The starting design was an 87-residue helical minibinder, modelled against a largely helical face of an anti-sigma factor antagonist from Pseudonocardia.

Target sequence: MSSETPTGVGGDQGPDVGEVVRFEVTEHGDGAVVVGVHGEIDTMTAPVLSERLAERIGSASLLVVDLTRVTFLGSAGLAALVEGKEKAENAGSRLRLVCGSHAVTRALEATNLMSLFDVADGVPEALRTA

Starting binder sequence: SMRLLLPGILKALSPLMAKLLKLVLEKGISEKEVNKELEKARKKFENEPKEARKVVDAMIQGNKNLVRTGTPEEMEDKIEIFEVLAN

Structure prediction before any mutation:
């Protein structure tokens, strides 16, 4: 007897269809913004990351990108971070990374791109030492 | 924009860097031989925008440093990452 898989659309309780990455934006005083990133940053999701960073670069004096919950960082994701850093420099904003995840740390170390970023050990530190 | 340029840089350099680390670990090629290949690769990007050249320079310097001072375990870990980034 074979089991049948229902042809169902997952409602709000179904799998994370359509959301491989999630963003949490928190505004702090003095023009500081924290963008928390959760999940996988690949070819499909990196454009969303780029857009969320671009929305804040011109208006935030400090943009903290918290990557602690990132579980995968592919080449497109790394490209989005480098682009964000460069756009922030051109706009006179500061961008800081909180790397905190194995996936992010390994990618930045292997490519030697960690040194291109202002990196903090955690969000509280990123906000204090700006 | 580096969003559009960096994947191409990674696709070009990551396989080379993984290959060179493998040759160091498996066949003991010299630091001089590695540096020669990395400089040849750098030259392919000499006419790219400044932003791209900074990234290429950083990656090449990192691979040179890893060959000079890295442990076999560090090299093996980075081979895995370069293989992910190549795709």
């Amino acid at each position: 007897m074979s089991s049948e898989t229902p042809t169902g659309v997952g409602g709000d309780q179904g799998p994370d269809v359509g959301e491989v990455v999630r963003f949490e934006v928190t505004e702090h005083g003095d023009g500081a913004v924290v963008v928390g990133v959760h999940g996988e940053i690949d070819t499909m999701t990196a454009p969303v990351l780029s857009e969320r960073l671009a929305e804040r670069i011109g208006s935030a004096s400090l943009l903290v990108v918290d990557l602690t919950r990132v579980t995968f960082l592919g080449s497109a994701g790394l490209a989005a971070l480098v682009e964000g850093k460069e756009k922030a420099e051109n706009a006179g904003s500061r961008l800081r990374l909180v790397c905190g995840s194995h996936a992010v740390t390994r990618a930045l170390e292997a490519t030697n791109l960690m040194s291109l970023f202002d990196v903090a050990d955690g969000v509280p530190e990123a906000l204090r030492t700006a | 924009s580096m969003r559009l340029l960096l994947p191409g840089i990674l696709k070009a350099l990551s396989p080379l860097m993984a290959k060179l680390l493998k040759l160091v670990l498996e066949k003991g090629i010299s630091e001089k031989e590695v540096n020669k290949e990395l400089e040849k690769a750098r030259k392919k990007f000499e006419n790219e925008p400044k932003e791209a050249r900074k990234v290429v320079d950083a990656m090449i310097q990192g691979n040179k440093n890893l060959v000079r001072t890295g442990t076999p375990e560090e090299m093996e870990d980075k081979i895995e990452i370069f293989e992910v980034l190549a795709n």

All structures were generated by a model, and all binding effects were predicted from those structures rather than measured.

Three binder helices met the target. On helix 1, M2, L6, P7 and L10 lay along the target helix running from S75 to E86, while binder R3 formed a salt bridge with target E83 and the N-terminal S1 hydrogen-bonded to it. On helix 3, V55, A58 and M59 met target L113, N112 and T111, respectively. On helix 4, D77 and E80 paired with target R106, while K78, I81 and F82 gathered around target A110. Binder V84 and L85 covered target F72, G74 and S75.

The L85S mutant was predicted to bind far worse than the starting design. Leucine had rested against target G74 and S75, whereas serine made no stable contact, and the salt bridge from binder E80 to target R106 was among the interactions lost elsewhere. A short polar side chain probably could not cover the surface that these small target residues leave open.

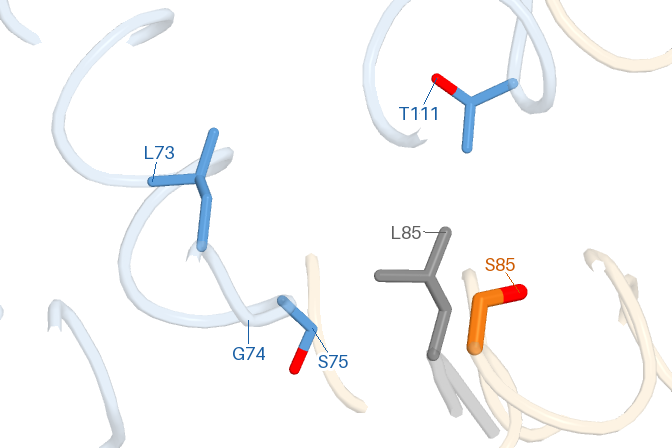
L85S beside target L73, G74, S75 and T111, with the old side chain in gray, the new one in orange and target residues in blue. The close-ups each come from a single predicted structure, whose polar contacts are dashed; the discussion ignores those that don't recur across predictions.

K78N/I81V gave a predicted gain and became the parent sequence, the base for further substitutions. Binder N78 gave up lysine's contact with target E109, stayed against A110 and added a hydrogen bond to R106. Binder V81 kept isoleucine's partners, target R106 and A110, although binder D77 lost its salt bridge. Removing a positive charge near the target arginine may have helped, but neither substitution was tested alone.

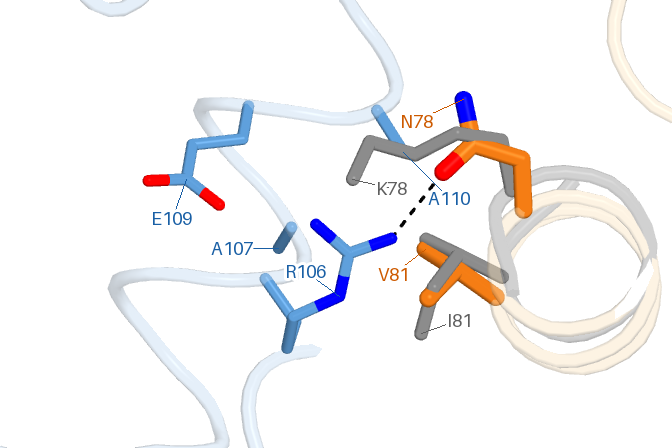
K78N and I81V with target R106, A107, E109 and A110.

Predicted affinity decreased sharply with R3Q/M59E, and the mutant could not be placed reliably on the target. In the parent sequence, R3 had paired with target E83 and M59 had leaned on target T111. Losing a salt bridge and putting a carboxylate in a packed position could each be costly, though there were no dependable new contacts to inspect.

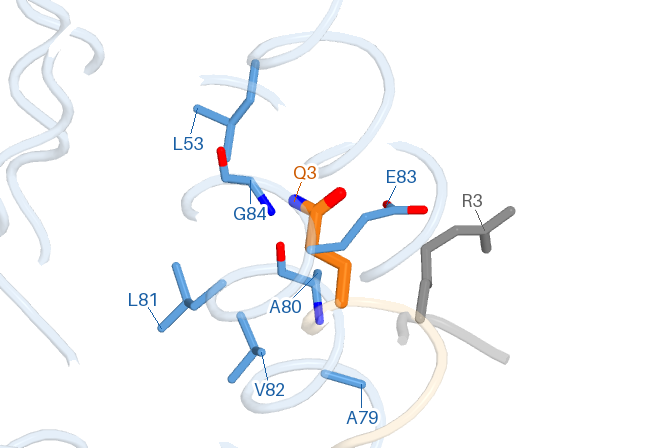
R3Q, overlaid on the parent pose, near target A79, A80, V82 and E83.

M2V/N78F was strongly disfavored by the calculation. Valine only grazed target V82 and E86, which the longer methionine had reached well. Phenylalanine spread over target R106, E109 and A110 but could not supply asparagine's hydrogen bond, and binder V55 came away from target L113. Lost reach on helix 1, added bulk on helix 4 or both may have been responsible.

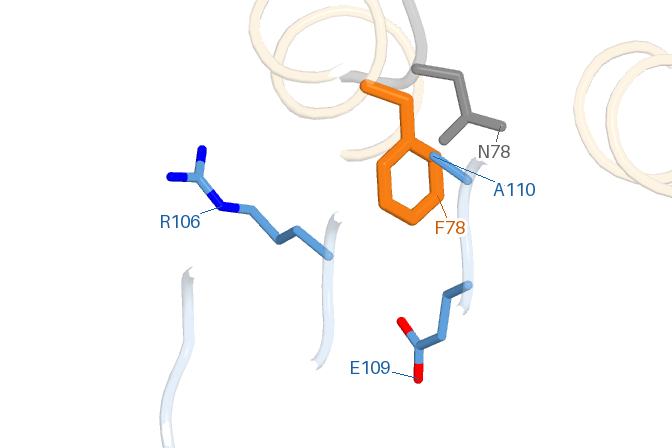
N78F alongside target R106, E109 and A110.

K11L/M59Y produced a large predicted loss. Binder K11 had brushed target S75, and leucine found no lasting partner. Tyrosine sat against target T111 as methionine had, while binder S1 lost its hydrogen bond to target E83. These modest changes do not explain the size of the loss, although a rigid ring may fit less easily than a flexible methionine.

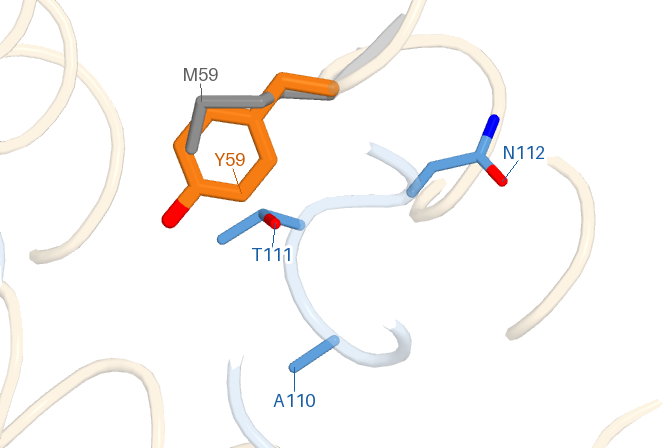
M59Y next to target A110, T111 and N112.

For K11E/L85V, the predicted effect was strongly negative. Binder V85 touched target L78 but lacked leucine's packing against G74 and its backbone hydrogen bond to S75, and binder E11 made no persistent contact. A new contact between binder F82 and target T111 did not compensate. As with serine, shortening binder position 85 may have unseated the end of helix 4.

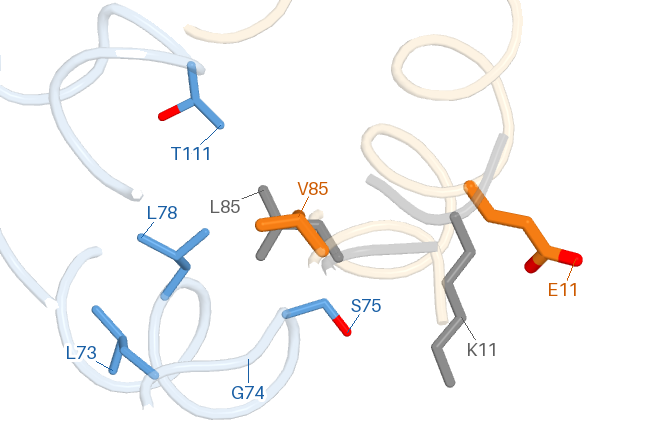
K11E and L85V with target L73, G74, S75, L78 and T111.

The M2A/P7A mutant was predicted to bind much worse, and its modelled position was uncertain. Binder M2 had covered target V82 and E86, and binder P7 had sat on target A79. Both substitutions trimmed nonpolar surface from helix 1, but this pair alone could not show which mattered more.

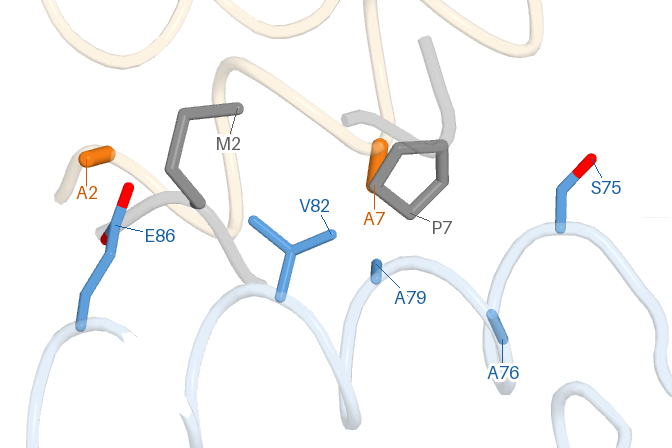
M2A and P7A, superimposed on the parent pose, with target S75, A76, A79, V82 and E86.

Predicted affinity decreased with K11Q/V81R. Arginine kept valine's contacts with target R106 and A110 and added A107, and binder D77 regained its salt bridge. Glutamine lost lysine's light touch on target S75. The extra packing may have been outweighed by placing a positive charge against target R106, though the glutamine could also have contributed.

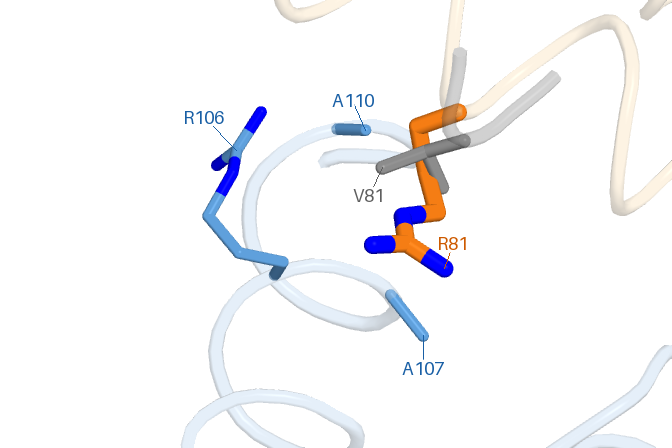
V81R among target R106, A107 and A110.

G62N on its own caused a large predicted loss, leaving no trustworthy bound arrangement. Binder G62 had sat just within reach of target N112. Glycine lets a helix approach another surface closely, so the likely explanation is that there was too little room for a side chain beside this target loop.

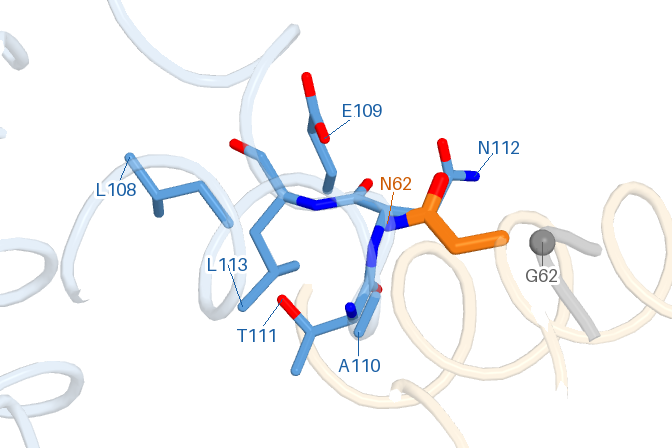
G62N, placed on the parent pose, beside target residues L108 through L113.

The calculation strongly disfavored R3I/G62H. Isoleucine lay against target E83 and E86 without arginine's salt bridge, and histidine met target A110, whereas glycine had been near N112. Binder L6 traded target V82 for L113, and binder M2 lost target E86. The result was consistent with crowding at binder position 62, although the lost charge pair was another possible cost.

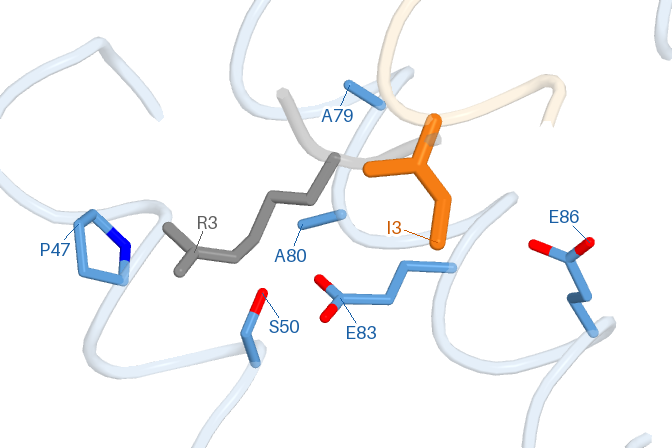
R3I with target P47, S50, A79, A80, E83 and E86.

L10I was predicted to bind better and was carried into the parent sequence. Isoleucine retained leucine's contacts with target S75 and L78 and added A79. Binder P7, K11 and V55 gained packing against target A76, S75 and V82, respectively, while the binder's first three residues lost some contact with target E83 and E86. Since the two side chains are the same size, the benefit probably came from shape, with branching nearer the backbone suiting this part of the target helix.

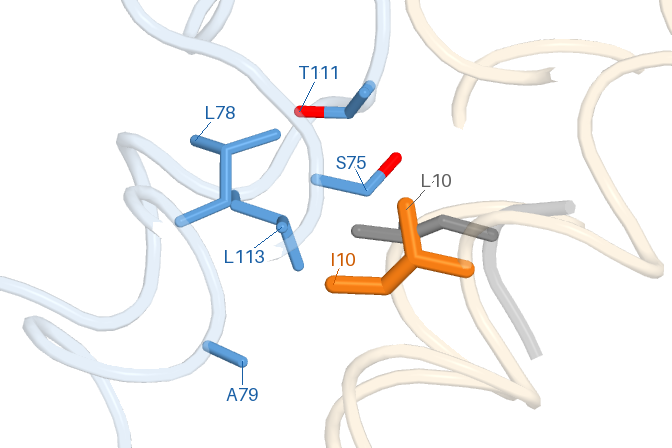
L10I facing target S75, L78, A79, T111 and L113.

A58I/L85A lowered predicted affinity steeply. Binder I58 kept the backbone hydrogen bond to target N112 and extended its packing from L116 to N112 and L113, but binder V55 lost target V82 and L113. Binder A85 only skimmed target S75, giving up the hydrogen bond there and the packing on G74 and L78. This matched the earlier losses on shortening L85, though the isoleucine may also have displaced its neighbor.

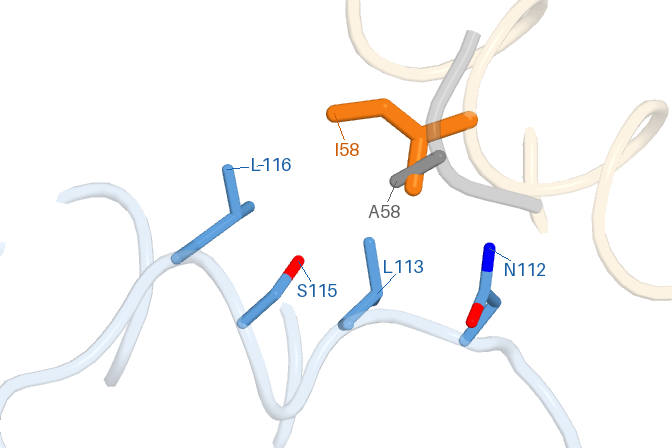
A58I beside target N112, L113, S115 and L116.

D77K/L85K had a strongly negative predicted effect, and the binder shifted on the target. Aspartate had made a backbone hydrogen bond with target R106, whereas K77 brought a like charge close to it. Binder K85 left leucine's site for marginal contact with target D42 and T43, and helix 1 rearranged its packing. Charge repulsion and the loss of a hydrophobic anchor were both plausible causes.

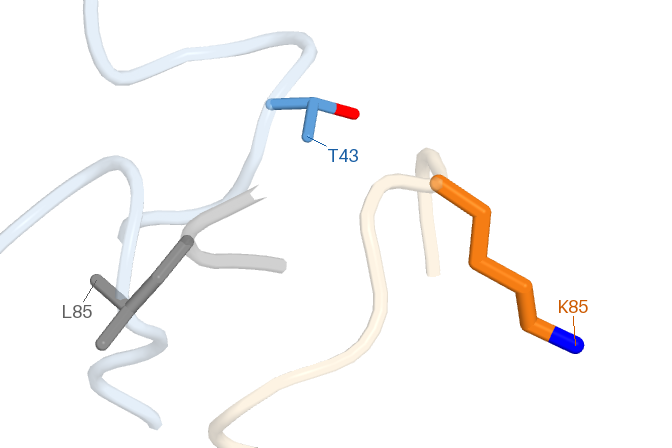
L85K near target T43, with the parent binder overlaid on the mutant's pose.

With M59V/L85P, the predicted loss was large and no reliable complex emerged. Binder M59 had spanned target T111 and L113, while L85 had engaged target G74, S75 and L78. Valine has less reach than methionine, and proline lacks an amide hydrogen and tends to distort helices, so both patches may have suffered.

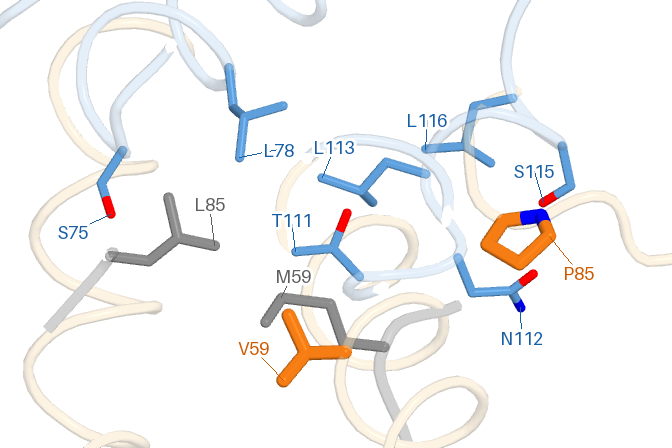
M59V and L85P, laid over the parent pose, with target S75, L78, T111, N112 and L113.

P7T/N78S was favored by the calculation, and both substitutions entered the parent sequence. Threonine sat against target S75 and A76, where proline had met A76 and A79, and serine made lighter contact with target A110 than asparagine had. Binder M2 gained target E83, and binder R3 reached target A46 and P47. Replacing proline may have let helix 1 settle differently, but its contribution was not separated from that of the serine.

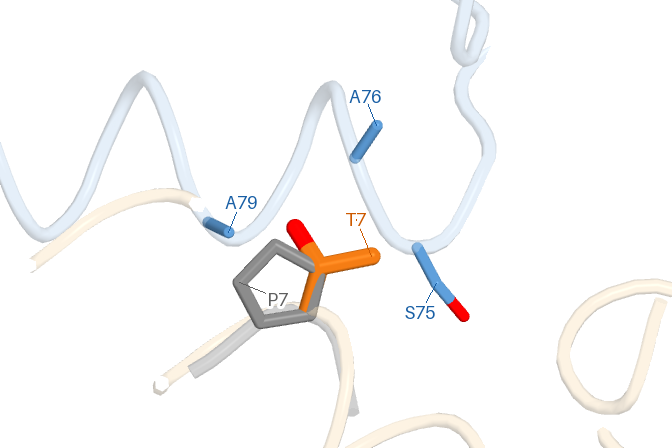
P7T against target S75, A76 and A79.

V55A/E80A left predicted affinity about the same and was not adopted. Alanine at binder position 55 gave up packing on target V82 and only brushed L113 and L116, while A80 lost the salt bridge to target R106. New contacts from binder R3 to target E83 and binder I10 to target L113 may have compensated, or the original side chains may have contributed little.

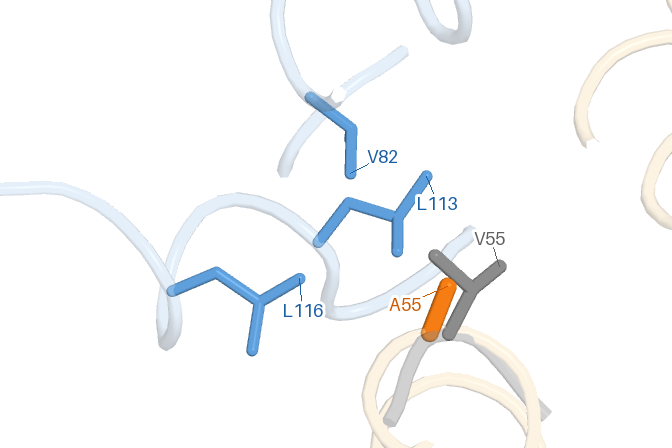
V55A with target V82, L113 and L116.

The predicted effect of T7A/E76K was roughly neutral, so the parent sequence stood. Alanine made only faint contact with target S75, A76 and A79, binder I10 gained target L113, and binder position 76 had no regular partner with either charge. This tolerance of alanine suggests that M2A was the costlier half of M2A/P7A, although the background had since changed.

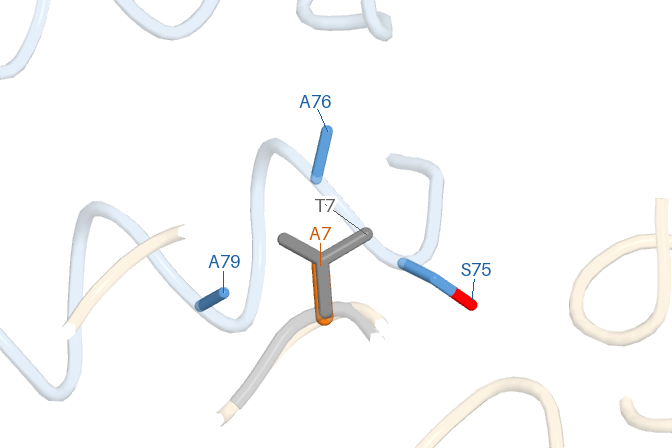
T7A near target S75, A76 and A79.

V55L/F82V was predicted to bind about as well as the parent sequence and was not kept. Leucine met the same target residues as valine, V82 and L113. At binder position 82, the smaller side chain held on to target A110 but lost T111. Both sites appeared to accept some variation in nonpolar size, unless opposing effects cancelled.

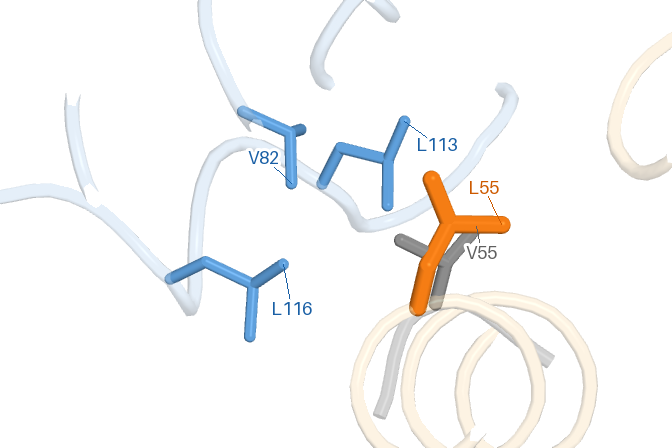
V55L alongside target V82, L113 and L116.

The best design overall was the one produced by P7T/N78S. It differed from the starting design by P7T/L10I/K78S/I81V, had a confidently modelled interface and was predicted to bind far better.

Final binder sequence: SMRLLLTGIIKALSPLMAKLLKLVLEKGISEKEVNKELEKARKKFENEPKEARKVVDAMIQGNKNLVRTGTPEEMEDSIEVFEVLAN

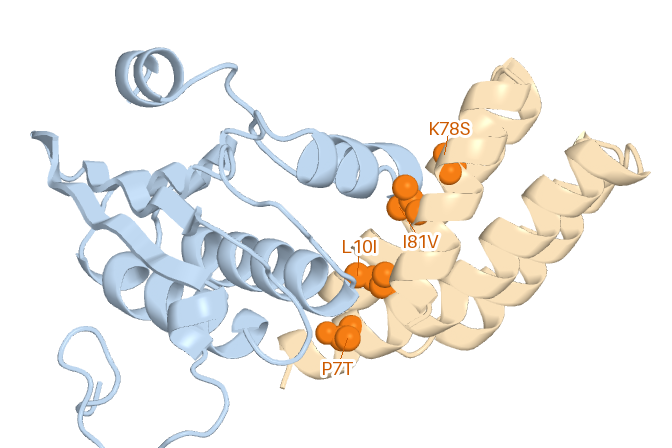
The whole final complex, with the target in pale blue, the binder in pale orange and side chains that differ from the start as orange spheres.

The predictions favored a binder that covers the target's S75 to E86 helix and its A110 to L116 segment with closely fitting, mostly nonpolar side chains. On binder helix 1, that meant a long methionine at position 2, leucine at 6 (never varied) and isoleucine at 10, the only gain traced to a single substitution. Threonine or alanine suited position 7. Arginine was preferred at 3, near target S50 and E83, and lysine at 11, though both were replaced only in double mutants.

On binder helices 3 and 4, the clearest predicted preferences were glycine at 62, beside the target's N112 loop, and leucine at 85, over target G74, S75 and L78. Every mutant that changed either was strongly disfavored. Paired substitutions also pointed to alanine at binder position 58, flexible methionine at 59, a small polar residue at 78, valine at 81 and aspartate at 77 opposite target R106, while binder positions 55, 76, 80 and 82 were more forgiving. The calculations argued against adding positive charge near target R106, adding bulk against the target's N112 loop, and shortening binder M2 or L85.